# Editing an antibody against an Hfx-Cass5 domain protein

The target is an integron cassette protein Hfx-Cass5 domain-containing protein from Gammaproteobacteria.

Target sequence: MEIEEISKVEILDNEEMHIVLASGGKPGYQMIYREASEVYWDNERKSFKAPAPRKWSYADWFHHIVKVTHSCSIKLVLVNSTQWVNVPSEVKAGICAK

Starting Fv, with heavy (HC) and light (LC) chains each numbered sequentially: VH: EVQLQQSGPELVKPGASVKMSCKASGYTNTFSFTHWVKQKPGQGLEWIGYIYSGDNLIKYNEKFKGKATLTSDKSSSTAYMELSSLTSEDSAVYYCARRLNMGYWGQGTLVTVSA VL: DIVMTQSPATLSVTPGDRVSLSCRASQSIGNQLHWYRQKSHESPRLLIKYATQLESGIPSRFSGSGSGSDFTLSINSVEPEDVGVYYCQNGNPDLYTFGSGTKLEIK

Folding the sequences together gives this model.
């Protein structure tokens, strides 16, 4: 089980949510899309990402990414130093409530 | 290509309520933040609040709590704002805007409160 | 609440001038600052996002600079179509506060 600290959760201008890893990730993370629907690794941003929401909220997408990465032996961890960029407080609360 | 079409102008009496609409077209996603912004004639812009249609999360500028009520219908990609207990201070153009950084704006709805 | 202070209130210029519009936040807002232009009888239009990023379709004569609490919108060479009111905005997602505006006029 690989433990990955989340350095930043950011909603971009294109409405994608990015979960940025403090470590900068590993090359093998590019293959995450083979294991689960619509979860991708952005190597430029060093983040796991979800598409702009269609049927799911941002909190739903966050928890889905955590579940998918966990099934791939990657444990994503929010820490006190995690930055929240362009994330409304109610969205953060929904993410953190789980 | 995203377009926000707002409902037409309203002439109303003091004490009444008005409900206006903002319909998005040219979209690829059903969820978005819709902001509402007030502009009195010859004056600046004042943020009223937003509604996020995904979770129906609503945030109001404290100044507008009790005055404005935000709702949405994600099946029609339409956001609504109702203004209650109207006074002459509520006479303004009301804009809707989409995305967190307000990249898309409607044409505005003129509300005139006249005794 | 974060107060957004713009200066000057009115700026009268000649076409071709280089101009700078100032915006100051009462507290640090990082790079969460957006600039809009509103022409007479039109909706506001986003020009600059996140302090420095030019919005798609906006002419390259517009640029933004600054971070924290002190921000500047620059127009390298003013054109007659640039007449309007320019607003800065605190873009932090829980309270979107606009500045009072700077009116740009052509002499």
């Amino acid at each position: 089980m690989e433990i990955e600290e989340i350095s930043k959760v950011e909603i971009l201008d294109n409405e994608e949510m990015h979960i940025v890893l403090a470590s900068g990730g590993k090359p093998g993370y590019q293959m995450i899309y083979r294991e689960a629907s619509e979860v991708y690794w952005d190597n430029e941003r060093k983040s796991f990402k979800a598409p702009a929401p269609r049927k799911w909220s941002y909190a739903d997408w966050f928890h889905h990414i955590v579940k998918v990465t966990h099934s791939c032996s990657i444990k994503l961890v929010l820490v006190n130093s995690t930055q929240w960029v362009n994330v409304p407080s109610e969205v953060k609360a929904g993410i953190c409530a789980k | 290509e995203v377009q926000l079409q707002q409902s037409g102008p309203e002439l109303v009496k003091p004490g009444a309520s008005v409900k206006m609409s903002c319909k998005a077209s040219g979209y690829t996603n059903t969820f978005s933040f819709t902001h509402w912004v007030k502009q009195k004639p010859g004056q600046g812009l004042e943020w009223i609040g937003y509604i996020y249609s995904g979770d129906n999360l609503i945030k109001y500028n404290e100044k507008f709590k009790g005055k404005a009520t935000l709702t949405s219908d994600k099946s029609s990609s339409t956001a609504y704002m109702e203004l209650s207990s109207l006074t002459s201070e509520d006479s303004a153009v009301y804009y809707c805007a989409r995305r967190l950084n307000m990249g898309y704006w409607g044409q505005g709805t003129l509300v005139t409160v006249s005794a | 609440d974060i107060v957004m202070t713009q200066s000057p209130a009115t700026l009268s210029v000649t076409p071709g001038d280089r101009v700078s519009l100032s915006c100051r936040a009462s507290q640090s807002i990082g790079n969460q600052l957006h600039w809009y232009r509103q022409k007479s009888h039109e909706s506001p239009r986003l020009l600059i996002k996140y302090a420095t990023q030019l919005e798609s379709g906006i002419p390259s004569r517009f640029s933004g600079s600054g971070s924290g609490s002190d921000f500047t919108l620059s127009i390298n060479s003013v054109e007659p179509e640039d007449v309007g009111v320019y607003y800065c905005q605190n873009g932090n997602p829980d309270l979107y506060t606009f500045g009072s505006g700077t009116k740009l006029e052509i002499k």

All structures and binding outcomes here are computed predictions, not measurements.

## 1. HC M102 and LC L95

This variant changes M to L at HC position 102 and L to R at LC position 95, and is predicted to bind better. Neither CDR3 position touches the target steadily, before or after, and HC S32 loses its hydrogen bond to target E15, so the contacts leave the gain unexplained. Both edits enter the working design.

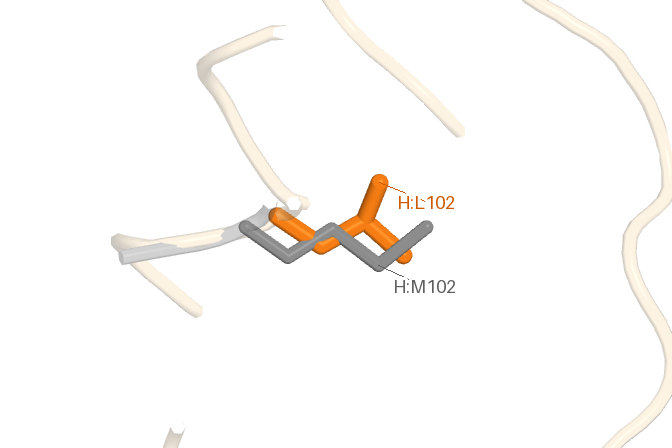
M to L at HC position 102, with the old side chain gray and the new orange; target residues, blue in close-ups, are too distant to appear. The close-ups each come from a single predicted structure, whose polar contacts are dashed; some don't hold up in repeat predictions, and the text doesn't count them.

## 2. HC F33 and LC Y50

With F to K at HC position 33 and Y to D at LC position 50, the modelled interaction gets much weaker. HC F33 rests against target P88 and V91, while LC Y50 touches target D13 and hydrogen-bonds to N86. The variant cannot be placed reliably, but lysine beside nonpolar residues and aspartate beside an acid are both plausible liabilities.

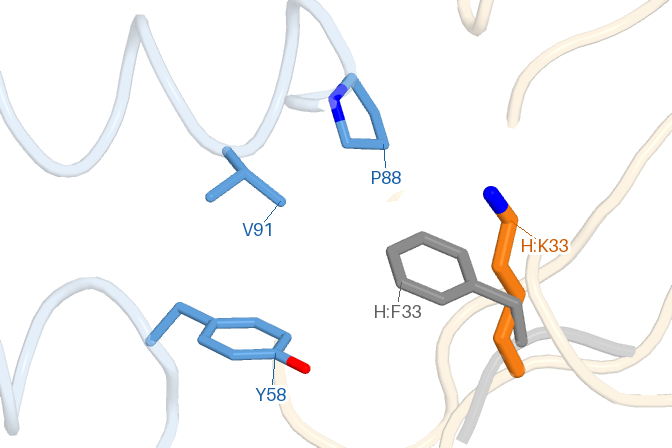
F to K at HC position 33, overlaid on the earlier pose with target Y58, P88 and V91.

## 3. HC F31 and HC R99

Changing F to D at HC position 31 and R to Y at HC position 99 is predicted to be strongly deleterious. The new pose is uncertain. The edits remove a CDR-H1 ring lying along target P53, K55, W56 and S57, and a CDR-H3 charge that forms a salt bridge with target D13. Either loss could matter.

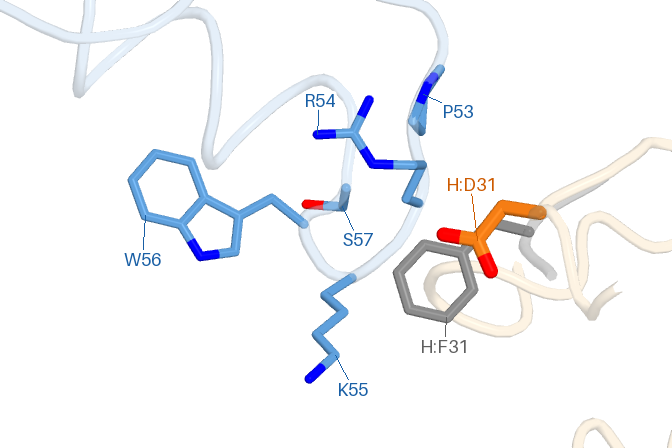
F to D at HC position 31, overlaid on the earlier pose with the target's P53 to S57 loop.

## 4. HC F31 and LC D94

For F to R at HC position 31 with D to E at LC position 94, the predicted effect is strongly negative, and no dependable pose emerges. Arginine may be repelled by target R54 and K55. LC D94, in CDR-L3, hydrogen-bonds to target S89, including its backbone, and the longer glutamate may spoil that geometry.

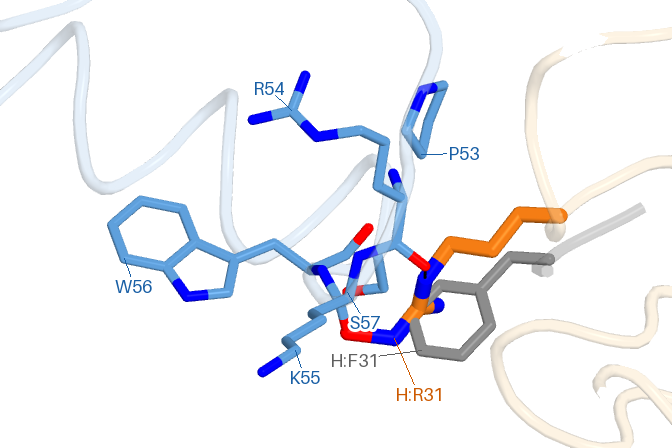
F to R at HC position 31, beside target residues P53 to S57.

## 5. HC N29 and HC L100

The variant with N to Q at HC position 29 and L to R at HC position 100 is predicted to bind far worse. In the working design, HC N29 hydrogen-bonds to target E15 and HC L100 nestles against target I11 and P88. Burying a charge on that nonpolar patch could be costly, though the pose is too uncertain to tell.

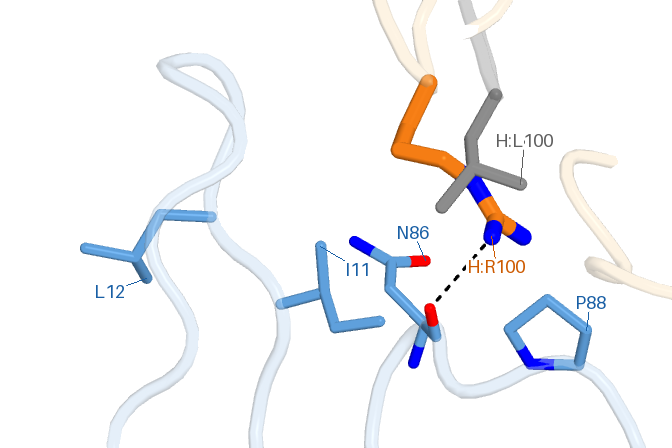
L to R at HC position 100, with target I11, L12, N86 and P88.

## 6. LC K49 and LC Y50

K to H at LC position 49 and Y to H at LC position 50 make the modelled interaction much weaker, leaving its geometry unresolved. LC K49, a framework residue, forms a salt bridge with target D13, which a mostly uncharged histidine would struggle to replace. The shorter histidine may also miss the hydrogen bond from LC Y50 to target N86.

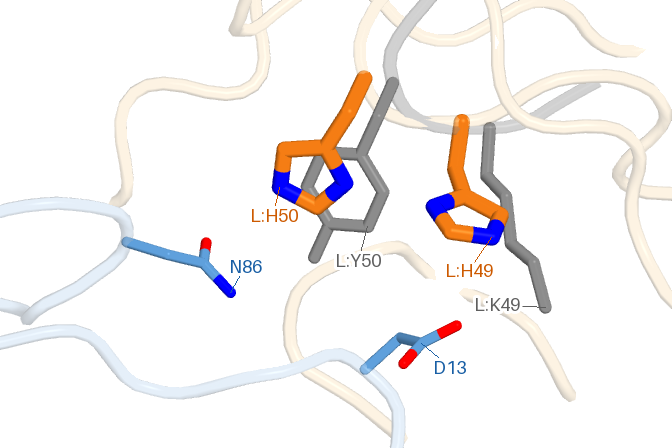
K to H at LC position 49 and Y to H at LC position 50, with target D13 and N86.

## 7. LC K49 and LC D94

Combining K to E at LC position 49 with D to E at LC position 94 is predicted to be highly deleterious. No reliable pose results, but swapping the lysine for an acid would turn attraction to target D13 into repulsion. Glutamate facing target S89 again comes with another edit, so its own cost remains unknown.

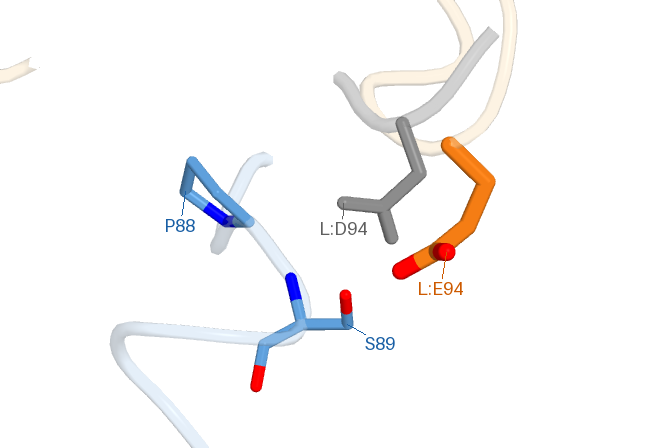
D to E at LC position 94, overlaid on the earlier pose with target P88 and S89.

## 8. HC F33 and LC Y50

With F to Y at HC position 33 and Y to R at LC position 50, the antibody is predicted to bind worse, and its placement is unclear. The added hydroxyl may sit poorly near target P88 and V91. Arginine could complement target D13, but perhaps cannot reproduce the tyrosine's ring contact there and its hydrogen bond to target N86.

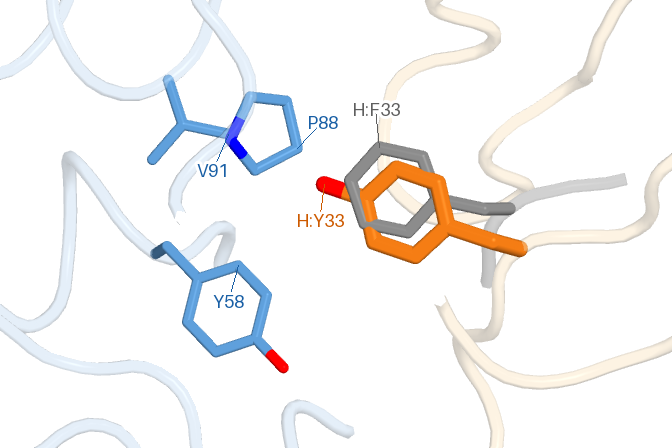
F to Y at HC position 33, with target Y58, P88 and V91.

## 9. HC F31 and HC R99

F to W at HC position 31 with R to K at HC position 99 is predicted to be neutral. HC W31 lies against target P53, R54 and K55 and hydrogen-bonds to the R54 backbone. HC K99 only grazes target D13 and E15, giving up the salt bridge. A gain may be offsetting a loss, and neither edit is kept.

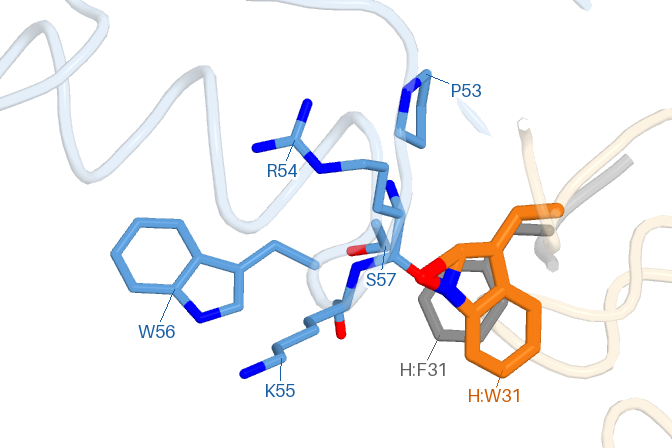
F to W at HC position 31, beside target residues P53 to S57.

## 10. HC F33 and HC Y52

Changing F to W at HC position 33 and Y to M at HC position 52 makes the modelled interaction much stronger. HC W33 touches target E15 and P88, where phenylalanine touched P88 and V91. HC M52, in CDR-H2, keeps the contact with target Y58.

The pose also shifts. HC F31 leaves target P53, K55 and W56 for E15, the HC S32 backbone hydrogen-bonds to target E15, and HC D55 settles against target S57. A larger ring paired with a slimmer, flexible side chain may let the antibody seat better. Both edits join the working design.

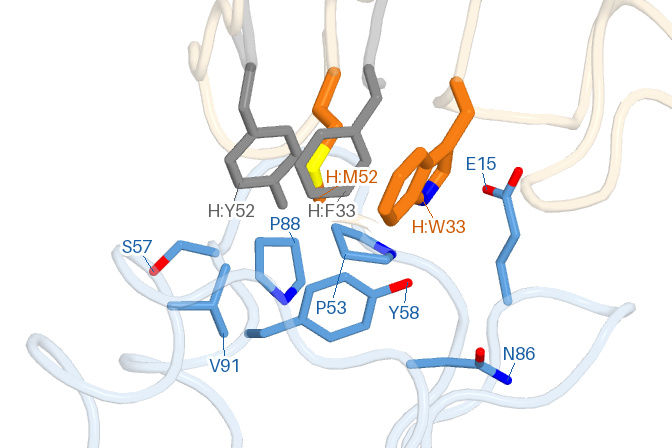
F to W at HC position 33 and Y to M at HC position 52, with target residues including E15, Y58 and P88.

## 11. HC W33 and HC L102

Reverting W to F at HC position 33 and L to M at HC position 102 leaves predicted binding about the same. HC F33 still touches target E15 and P88, and its backbone hydrogen-bonds to E15. HC M102 makes no lasting contact. This hints that HC M52 matters more to the previous gain than tryptophan does. The working design stays unchanged.

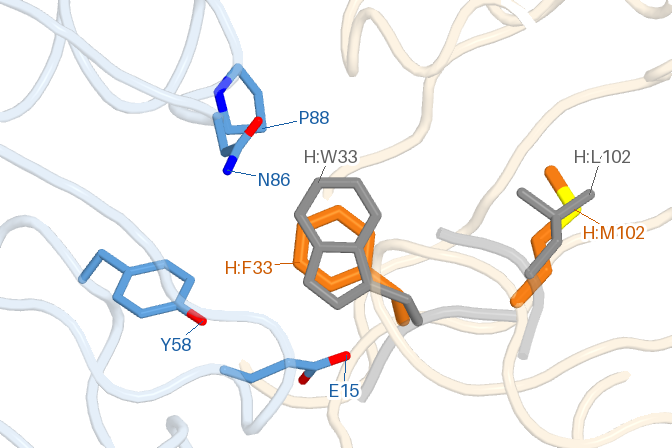
W to F at HC position 33 and L to M at HC position 102, with target E15, Y58, N86 and P88.

## 12. HC W33 and LC D94

For W to F at HC position 33 with D to M at LC position 94, the predicted effect is negative. HC F33 makes the same contacts as in variant 11, which points toward the LC edit. Methionine still touches target P88 and S89 and removes an acid near E90, but loses the hydrogen bonds to S89. LC Y50 also lets go of target D13.

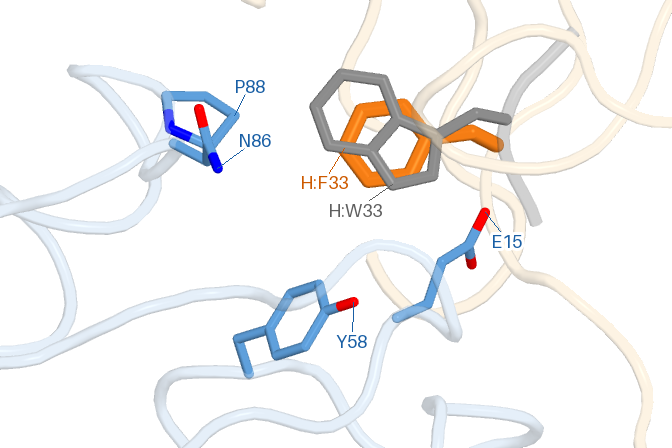
W to F at HC position 33, with target E15, Y58, N86 and P88.

## 13. HC G54 and LC D94

G to Y at HC position 54 and D to L at LC position 94 are together predicted to be neutral. Tyrosine reaches target K55, whereas glycine only skimmed that loop. Leucine trades the hydrogen bonds to target S89 for contact along N86, V87 and P88, and HC K59 loses its salt bridge to target E90. New packing may compensate for these polar losses. Neither edit is retained.

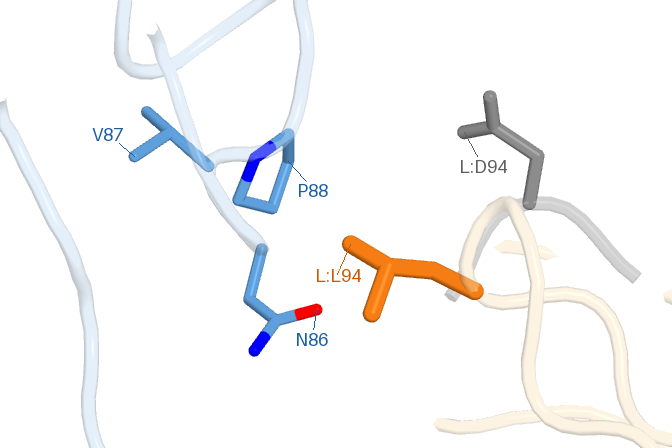
D to L at LC position 94, with the old binder overlaid on the new pose beside target N86, V87 and P88.

## 14. HC N101 and LC I29

With N to L at HC position 101 and I to V at LC position 29, the modelled interaction is essentially unchanged. Leucine leans against target D13 where asparagine hydrogen-bonded to it, suggesting that this bond is dispensable. LC position 29 stays out of regular contact. The edits are not carried forward.

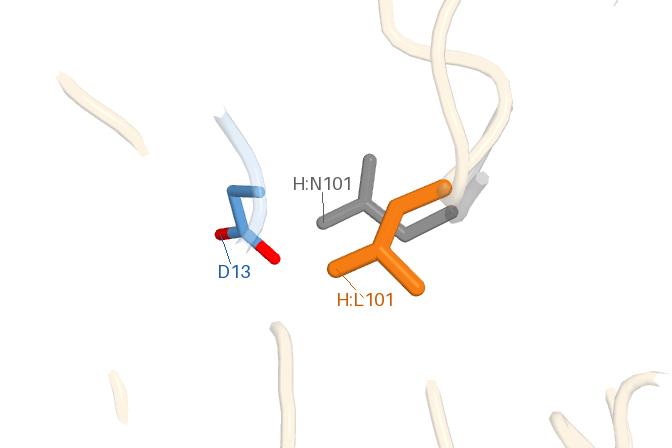
N to L at HC position 101, beside target D13.

## 15. HC W33 and LC G91

The variant carrying W to K at HC position 33 and G to E at LC position 91 is predicted to bind far worse, with no trustworthy pose. Lysine removes the ring against target E15 and P88, again suggesting that this site prefers an aromatic. LC G91 just brushes target N86, so glutamate could also crowd the interface.

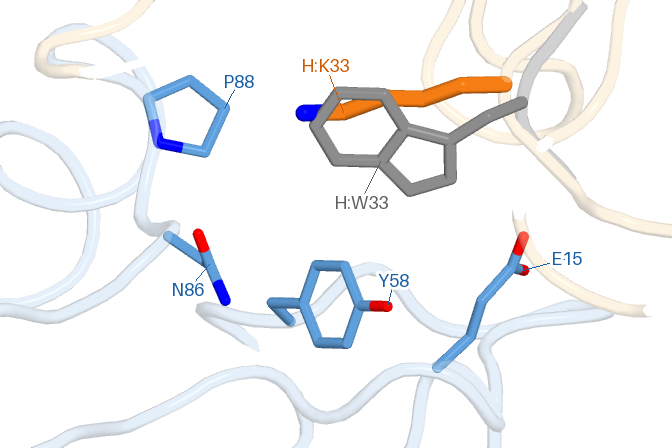
W to K at HC position 33, overlaid on the earlier pose with target E15, Y58, N86 and P88.

## 16. LC T52 and LC P93

T to S at LC position 52 with P to V at LC position 93 is predicted to be beneficial. Position 52 has no stable target contact with either residue. LC V93 keeps proline's contacts with target N86 and P88 and adds V87, so its branched side chain may fit this loop more closely. Both edits are kept.

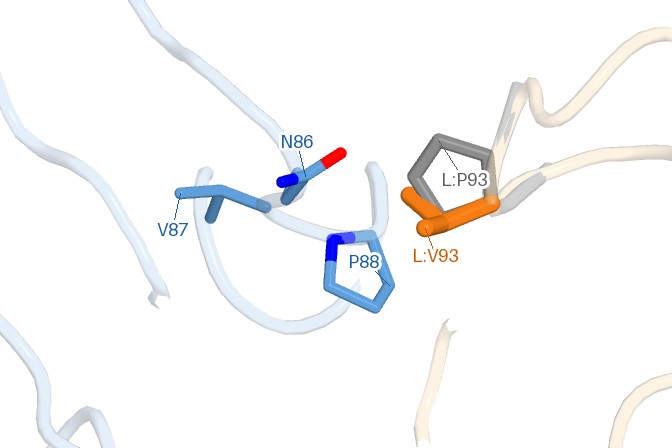
P to V at LC position 93, with target N86, V87 and P88.

## The final design

Variant 16 is the best overall and is predicted to bind far better than the starting antibody, in a confidently modelled pose. It carries HC W33, M52 and L102 with LC S52, V93 and R95.

Final sequences: VH: EVQLQQSGPELVKPGASVKMSCKASGYTNTFSWTHWVKQKPGQGLEWIGYIMSGDNLIKYNEKFKGKATLTSDKSSSTAYMELSSLTSEDSAVYYCARRLNLGYWGQGTLVTVSA VL: DIVMTQSPATLSVTPGDRVSLSCRASQSIGNQLHWYRQKSHESPRLLIKYASQLESGIPSRFSGSGSGSDFTLSINSVEPEDVGVYYCQNGNVDRYTFGSGTKLEIK

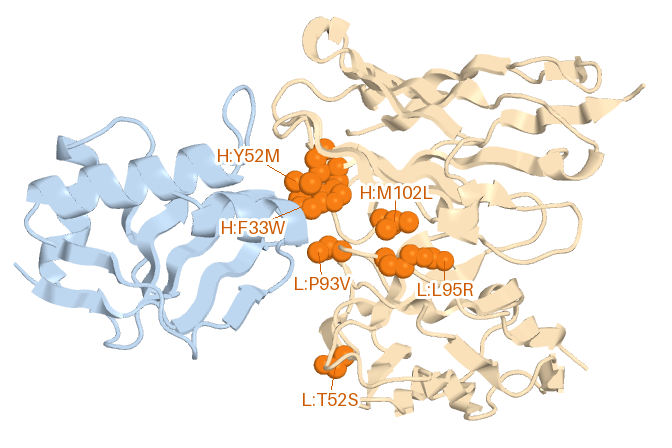
The final complex, with the target pale blue, the binder pale orange and side chains that differ from the start as orange spheres.

## What this target wants

Because every variant pairs two edits, preferences at single positions are inferences. Around target D13, the predictions favor positive charge from LC K49 and HC R99, with LC Y50 hydrogen-bonding to both D13 and N86. HC position 101 tolerates asparagine or leucine.

Along the target's N86 to P88 loop, they favor nonpolar side chains: W or F at HC position 33, leucine at HC position 100 and valine at LC position 93. They also favor an aromatic at HC position 31 and methionine at HC position 52 against target Y58, a combination that accompanies CDR-H1 gripping target E15. LC D94 suits target S89, although leucine is tolerated there alongside HC Y54, and HC K59 complements target E90.

The predictions argue against charged side chains at HC positions 31, 33 and 100, acids facing target D13, replacing LC Y50, and lengthening LC D94 to glutamate.